The binder covered an arginine-rich patch of strands, loops and a short stretch of helix on a phage head-tail adaptor from Rhodobacterales.

Target sequence: MRLIERVAFDELVGGGDSFGGKDKEPIERFSTRAEFTYLRGGEKVQAGRLSGTQAIVATVRKSVSTAVIGTDGTTRWQLRDIGKGTVYNIRAVEPNREKPRQYLDFICESGT

Starting design, a helical minibinder of 64 residues: SDEIINKFFDEVYDIAEEKGSKKLLEFLFELQDLDIDILDEIFDNPKLFKEIKEIAEEVLKEDQ

Every structure and binding outcome here came from computational prediction, and none was measured. In each contact described, the binder's residue comes first and its target partners follow.

## Variant 1: Y13F, E26M

In helix 1, Y13 lay against the target's R101 and Q102 and hydrogen-bonded to the R101 backbone. E26, in helix 2, had no steady partner. The variant was predicted to behave as an improved binder and became the current lead. F13 kept the packing without the hydrogen bond, suggesting that the hydroxyl was dispensable, while M26 grazed V64. Either change could have supplied the gain.

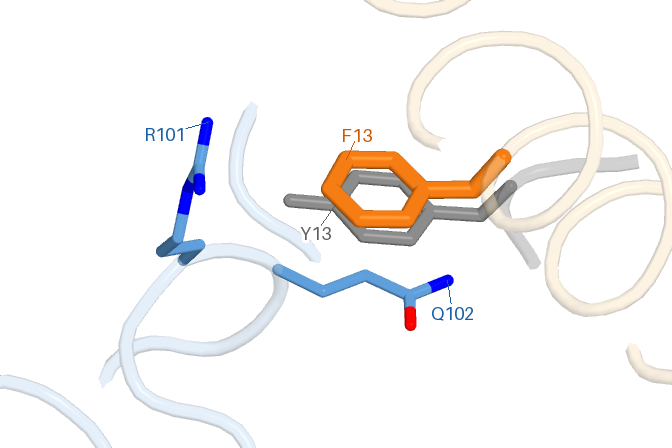
Y13F beside R101 and Q102, with the old side chain gray, the new one orange and target residues blue. Throughout, dashed lines are the polar contacts of just the one model drawn; a bond that most other predictions lack is treated as absent in the text.

## Variant 2: N6D, I36F

N6, in helix 1, hydrogen-bonded to the target's R61 and L3 backbone, while I36, in helix 3, rested on R6, S31 and T32. With both changes, affinity was expected to increase, and both were kept. D6 formed a salt bridge with R61, and F36 additionally reached R33 and I82. Charge pairing and broader packing may each have helped.

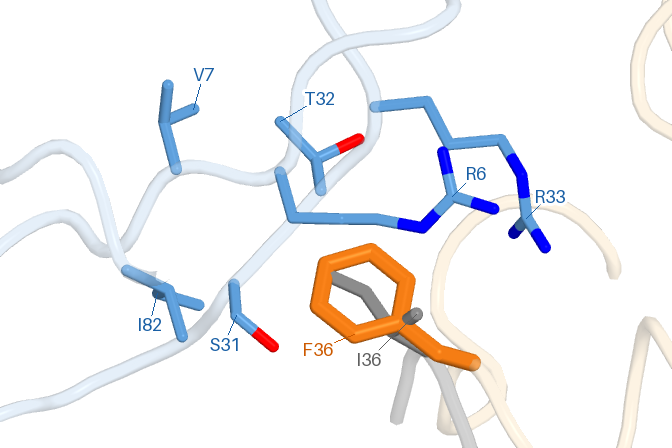
I36F among the target's R6, V7, S31, T32, R33 and I82.

## Variant 3: L25Q, Q32E

In helix 2, L25 had no lasting target contact, and Q32 hydrogen-bonded to T32 and R61. Against the current lead, the pair sharply lowered predicted affinity. E32 formed salt bridges with R33 and R61, while D40 lost its own to R33. These contacts did not explain so large a drop.

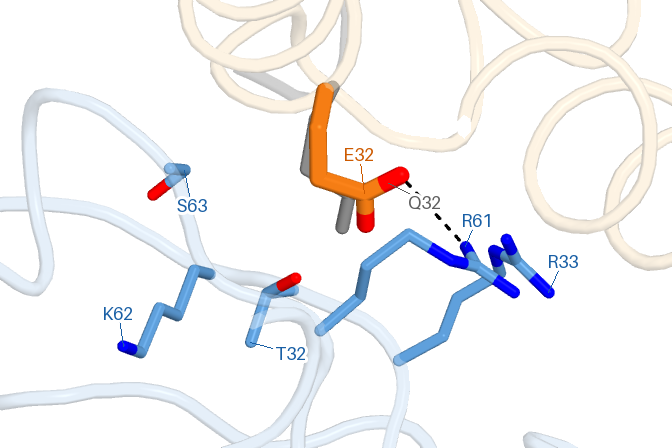
Q32E near the target's T32, R33 and R61.

## Variant 4: D2E, F9S, E17D

Along helix 1, D2 paired with the target's R6 and R33, F9 leaned on R61, and E17 paired with R101. The variant was modelled as a badly compromised binder. All those interactions disappeared, leaving E2 against L3, S9 against Q102 and D17 just reaching R101. Losing the ring, displacing the charges, or both could have been responsible.

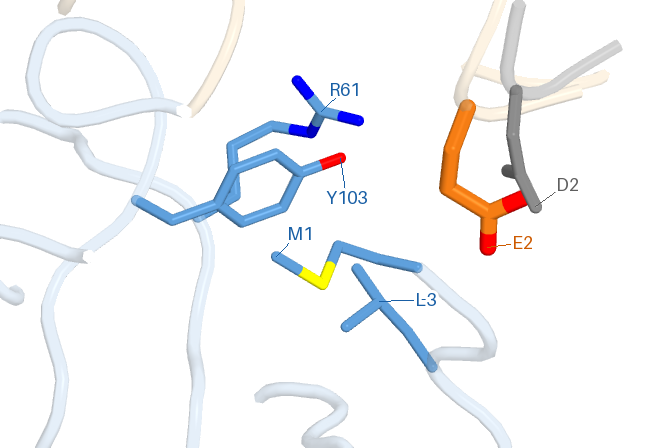
D2E near the target's M1, L3, R61 and Y103, with the old binder laid onto the new pose.

## Variant 5: D2Q, D10N, L39H

D2 bridged to the target's R6 and R33, D10 engaged K99, Q102 and Y103, and L39 brushed R33. With these changes, affinity was expected to fall steeply. No reliable binding arrangement emerged, possibly because two acids facing a positive surface had become neutral.

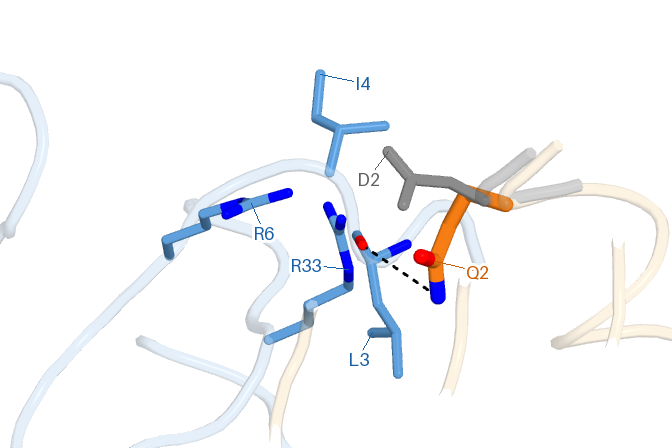
D2Q beside the target's L3, I4, R6 and R33.

## Variant 6: E3K, F9R, D33I

E3 skimmed the target's R2, F9 rested on R61, and D33, in helix 2, hydrogen-bonded to S63 and S65. Relative to the current lead, the changes greatly lowered computed affinity. The binder could not be placed with confidence. The added positive charges may have repelled the target's arginines, and isoleucine offered no side-chain hydrogen bonds.

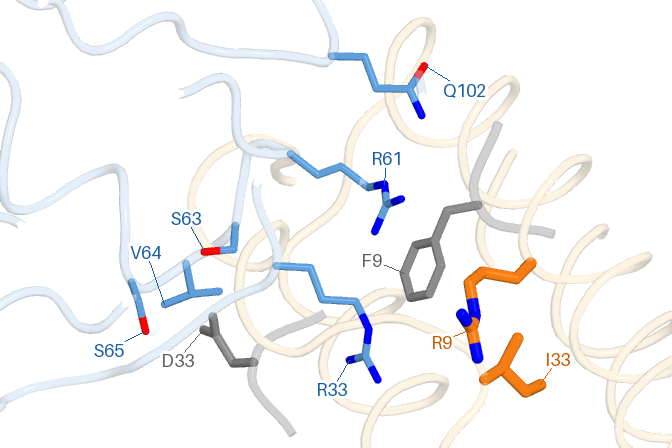
D33I and F9R near the target's R61, S63 and S65, with the variant laid onto the earlier pose.

## Variant 7: I5V, D33E, D40L

I5 lightly touched the target's R33 and R61, D33 held S63 and S65, and D40 paired with R33. The variant was predicted to be a much weaker binder. Its position was uncertain, so the lost salt bridge and the longer acid were only possible causes.

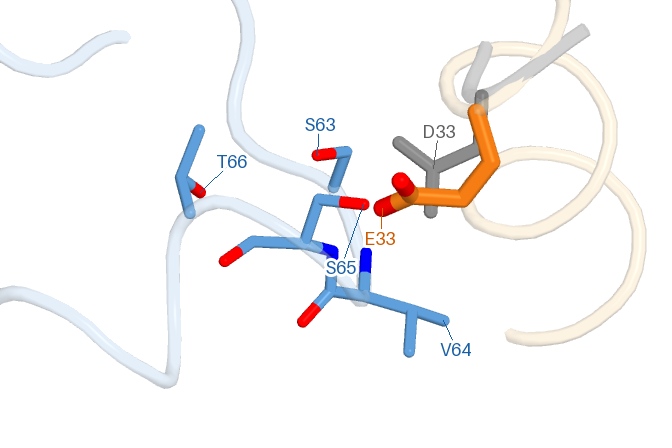
D33E beside the target's S63, V64, S65 and T66, with the variant laid onto the earlier pose.

## Variant 8: D6P, F36L

D6 engaged the target's L3 and R61, and F36 spread across R6, S31, T32, R33 and I82. After these changes, affinity was expected to drop heavily, and no convincing complex formed. Proline probably disturbed helix 1 as well as removing a charge, while leucine offered less packing surface.

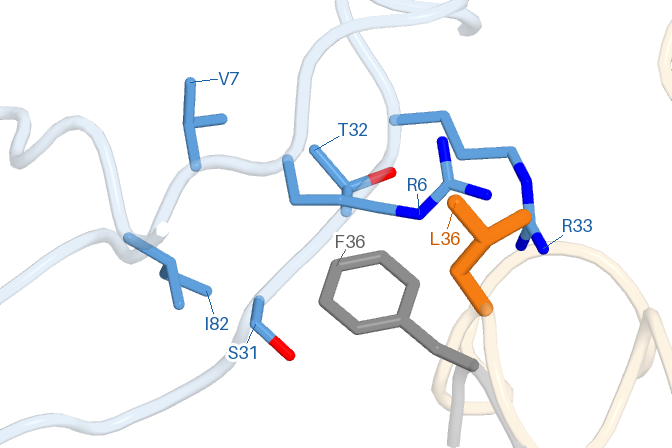
F36L near the target's R6, R33 and I82, with the variant laid onto the earlier pose.

## Variant 9: L25Q, E30M, Q32E

L25 had no regular partner, E30 grazed the target's V64, and Q32 hydrogen-bonded to T32 and R61. With variant 2 as the baseline, the trio raised predicted affinity and became the current lead. E32 formed a salt bridge with R61, and D2 and I5 settled against R33.

Only E30M separated this design from variant 3, so it made the difference in this setting. Yet M30 also only grazed V64. Removing a negative charge near the new E32 may have helped, though the contacts did not establish why.

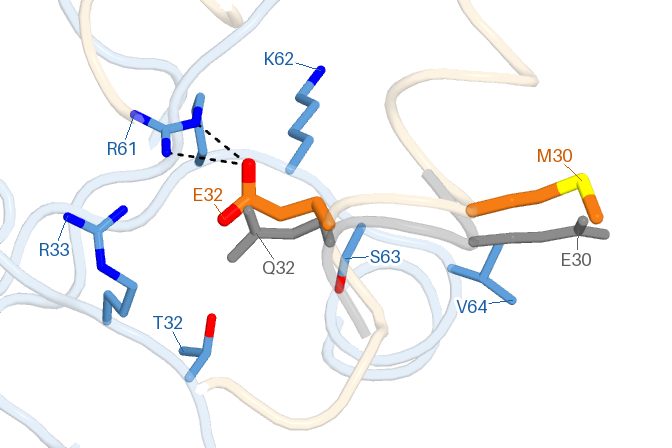
Q32E and E30M near the target's R61, S63 and V64.

## Variant 10: F13W, E17P

F13 lay against the target's R101 and Q102, and E17 now scarcely reached R101. The variant was modelled as a far poorer binder than the new lead. W13 traded R101 for R61, and D2 lost its salt bridge to R33. The bulkier ring or the helix-breaking proline may have unsettled helix 1.

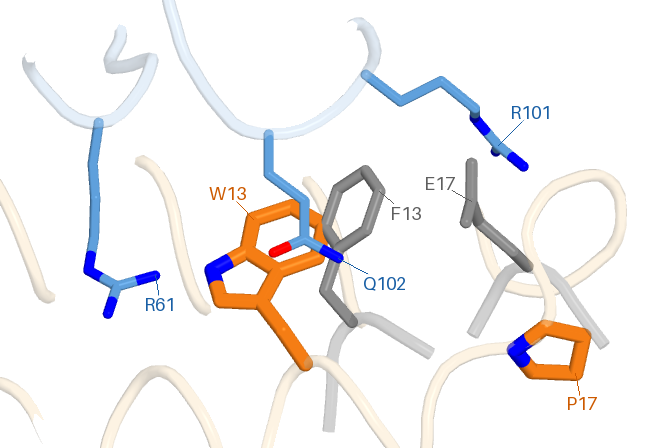
F13W and E17P beside the target's R61, R101 and Q102.

## Variant 11: D6Q, M30F, E32S

D6 paired with the target's R33 and R61, M30 brushed V64, and E32 paired with R61. With these changes, affinity was expected to decrease sharply. Q6 moved to M1, F30 pressed against V64, and S32 bonded to the K62 backbone. These neutral contacts apparently could not replace the salt bridges.

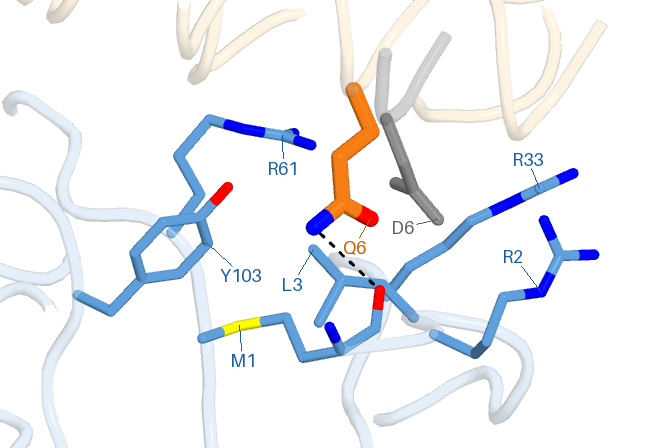
D6Q among the target's M1, L3, R33 and R61.

## Variant 12: F9Y, E32D

F9 and E32 both rested on the target's R61, with F9 also making a backbone hydrogen bond to Q102 and E32 touching S63. Compared with the current lead, the changes greatly reduced predicted affinity. Both new residues held R61, but their Q102 and S63 contacts vanished. Since D32 kept the salt bridge, fit seemed to matter alongside charge.

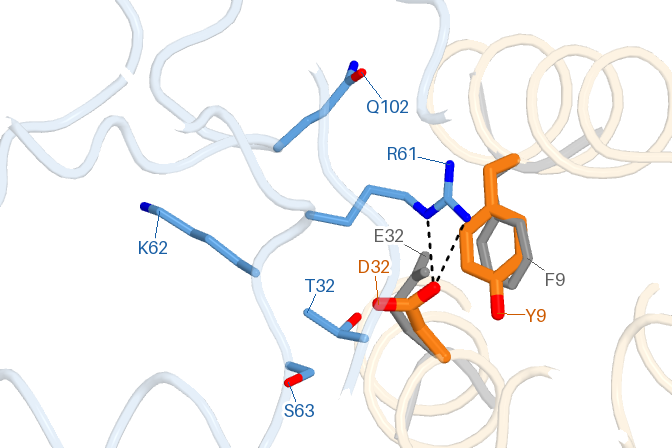
E32D and F9Y around the target's R61, S63 and Q102.

## Variant 13: F29Y, F36L

F29, in helix 2, lay on the target's K62 and S63 and bonded backbone to backbone with V64. F36 covered the patch around T32. The variant was predicted to be severely compromised. Y29 ended up near L3 and I4, and L36 on R101 and Q102, suggesting that the original fit had been lost.

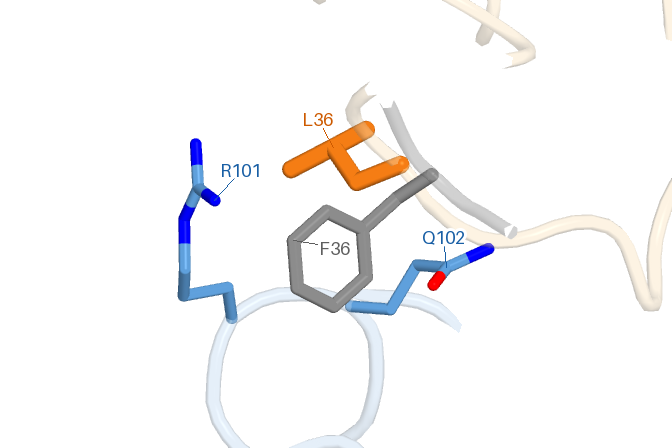
F36L by the target's R101 and Q102, with the old binder laid onto the new pose.

## Variant 14: E3V, D10S

E3 formed a salt bridge with the target's R2, while D10 paired with K99 and hydrogen-bonded to Y103. Without these acids, affinity was expected to plunge. V3 only skimmed V64, and S10 only T32 and R33, all new partners. The two charges may have helped orient helix 1.

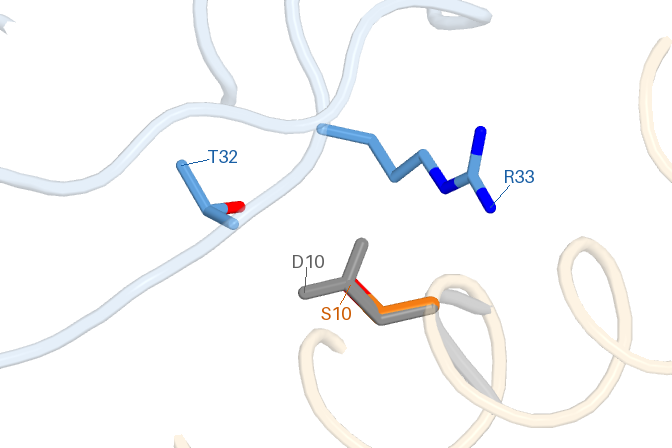
D10S by the target's T32 and R33, with the old binder laid onto the new pose.

## Variant 15: E32M, D33E

E32 paired with the target's R61, and D33 touched S63 and hydrogen-bonded to S65. The changes left computed affinity far below that of the current lead. E33 gained hydrogen bonds, but M32 could only rest on R61, and F29 lost its backbone bond to V64. The losses apparently outweighed the gains.

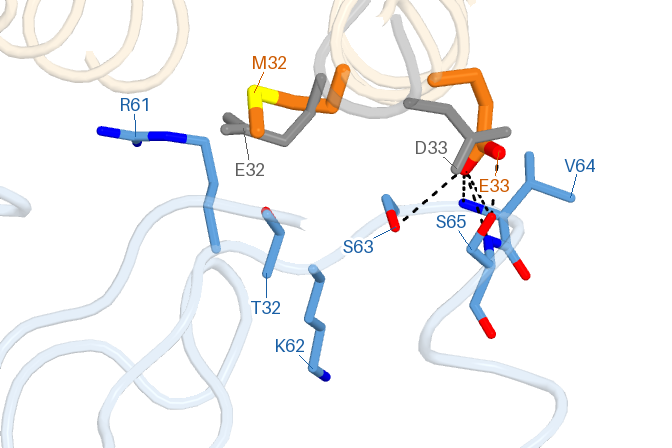
D33E and E32M along the target's R61, S63, V64 and S65.

## Variant 16: F9W, D10A, E17S

F9 contacted the target's R61 and Q102, D10 held K99 and Y103, and E17 brushed R101. The variant was modelled as a much weaker binder, with no dependable placement. Crowding by tryptophan and the loss of D10's polar contacts were both plausible causes.

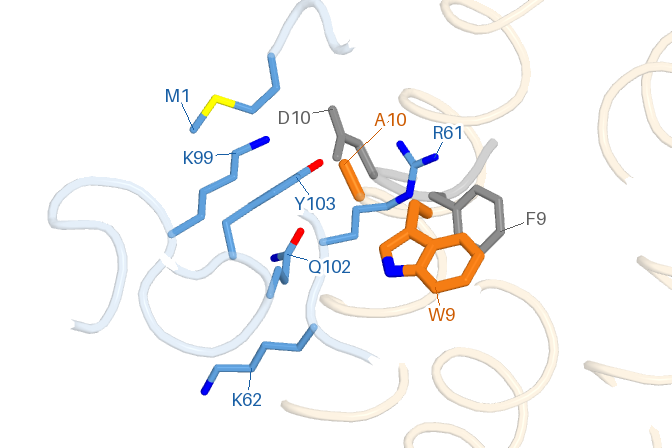
D10A and F9W near the target's R61, K99, Q102 and Y103.

## Variant 17: F13T, D33G

F13 covered the target's R101 and Q102, while D33 engaged S63 and S65. With these changes, affinity was expected to decrease. T13 hydrogen-bonded to R61 but left R101, and G33 kept only a backbone bond to S65. The smaller residues probably covered the site less well.

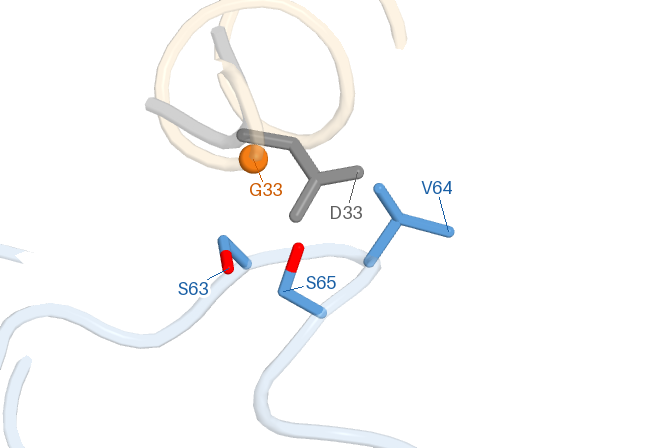
D33G beside the target's S63, V64 and S65.

## Variant 18: F13Y, E32M

F13 rested on the target's R101 and Q102, and E32 paired with R61. Against the current lead, the changes lowered predicted affinity. Y13 regained its bond to the R101 backbone and M32 preserved packing, but neither M32 nor D6 made a salt bridge with R61, a likely cost.

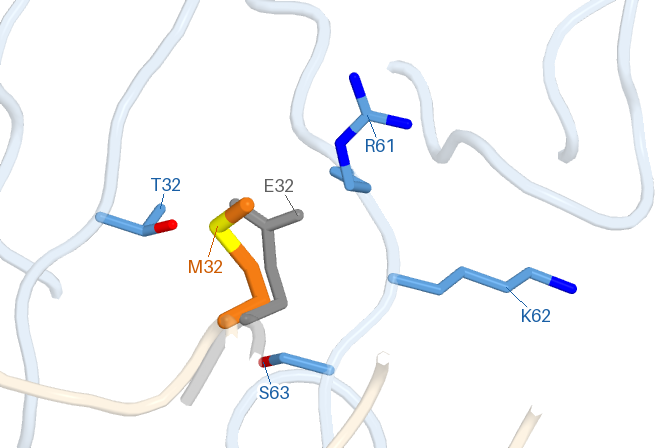
E32M near the target's T32, R61, K62 and S63.

## Variant 19: D2Q, F9E

D2 bridged to the target's R6 and R33, and F9 leaned on R61. The variant was predicted to behave as a greatly compromised binder. It shifted on the target, with Q2 bonding to the K62 backbone and E9 pairing with R61. That new salt bridge seemed a poor exchange for the ring and D2's charge.

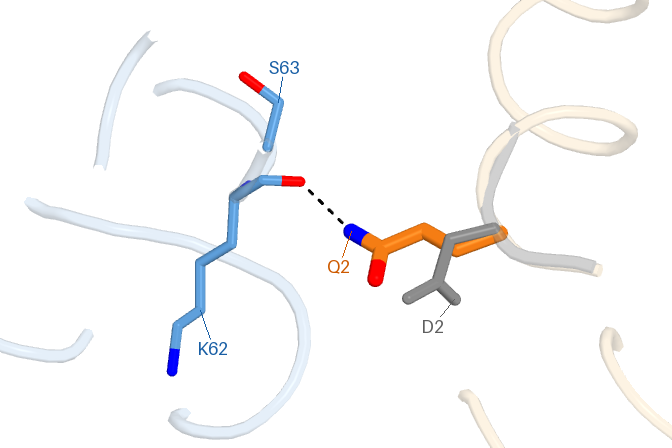
D2Q by the target's K62 and S63, with the old binder laid onto the new pose.

## What the target wanted

The best design was variant 9: SDEIIDKFFDEVFDIAEEKGSKKLQMFLFMLEDLDFDILDEIFDNPKLFKEIKEIAEEVLKEDQ

It carried N6D, Y13F, L25Q, E26M, E30M, Q32E and I36F, had a confidently modelled interface, and was predicted to bind far better than the starting design.

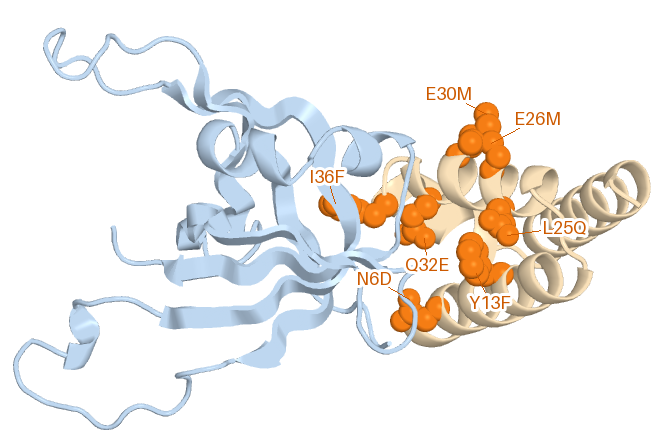
The final complex, with the target pale blue, the binder pale orange and side chains that differ from the start as orange spheres.

The predictions favored acids facing the target's positive charges: binder D2 against R6 and R33, E3 against R2, D6 against R33 and R61, D10 against K99, and E32 against R61. Binder D33 suited the target's S63 and S65. They also favored phenylalanine at binder positions 9, 13, 29 and 36, where rings could lie along arginine and lysine side chains and their neighbors, and methionine over glutamate at position 30 when Q25 and E32 were present.

Because changes came in groups, most single-position preferences remained inferences. Still, the predictions argued against neutralizing those interface acids or altering their length, replacing the phenylalanines even with close relatives, adding positive charge at the interface, and putting proline in helix 1.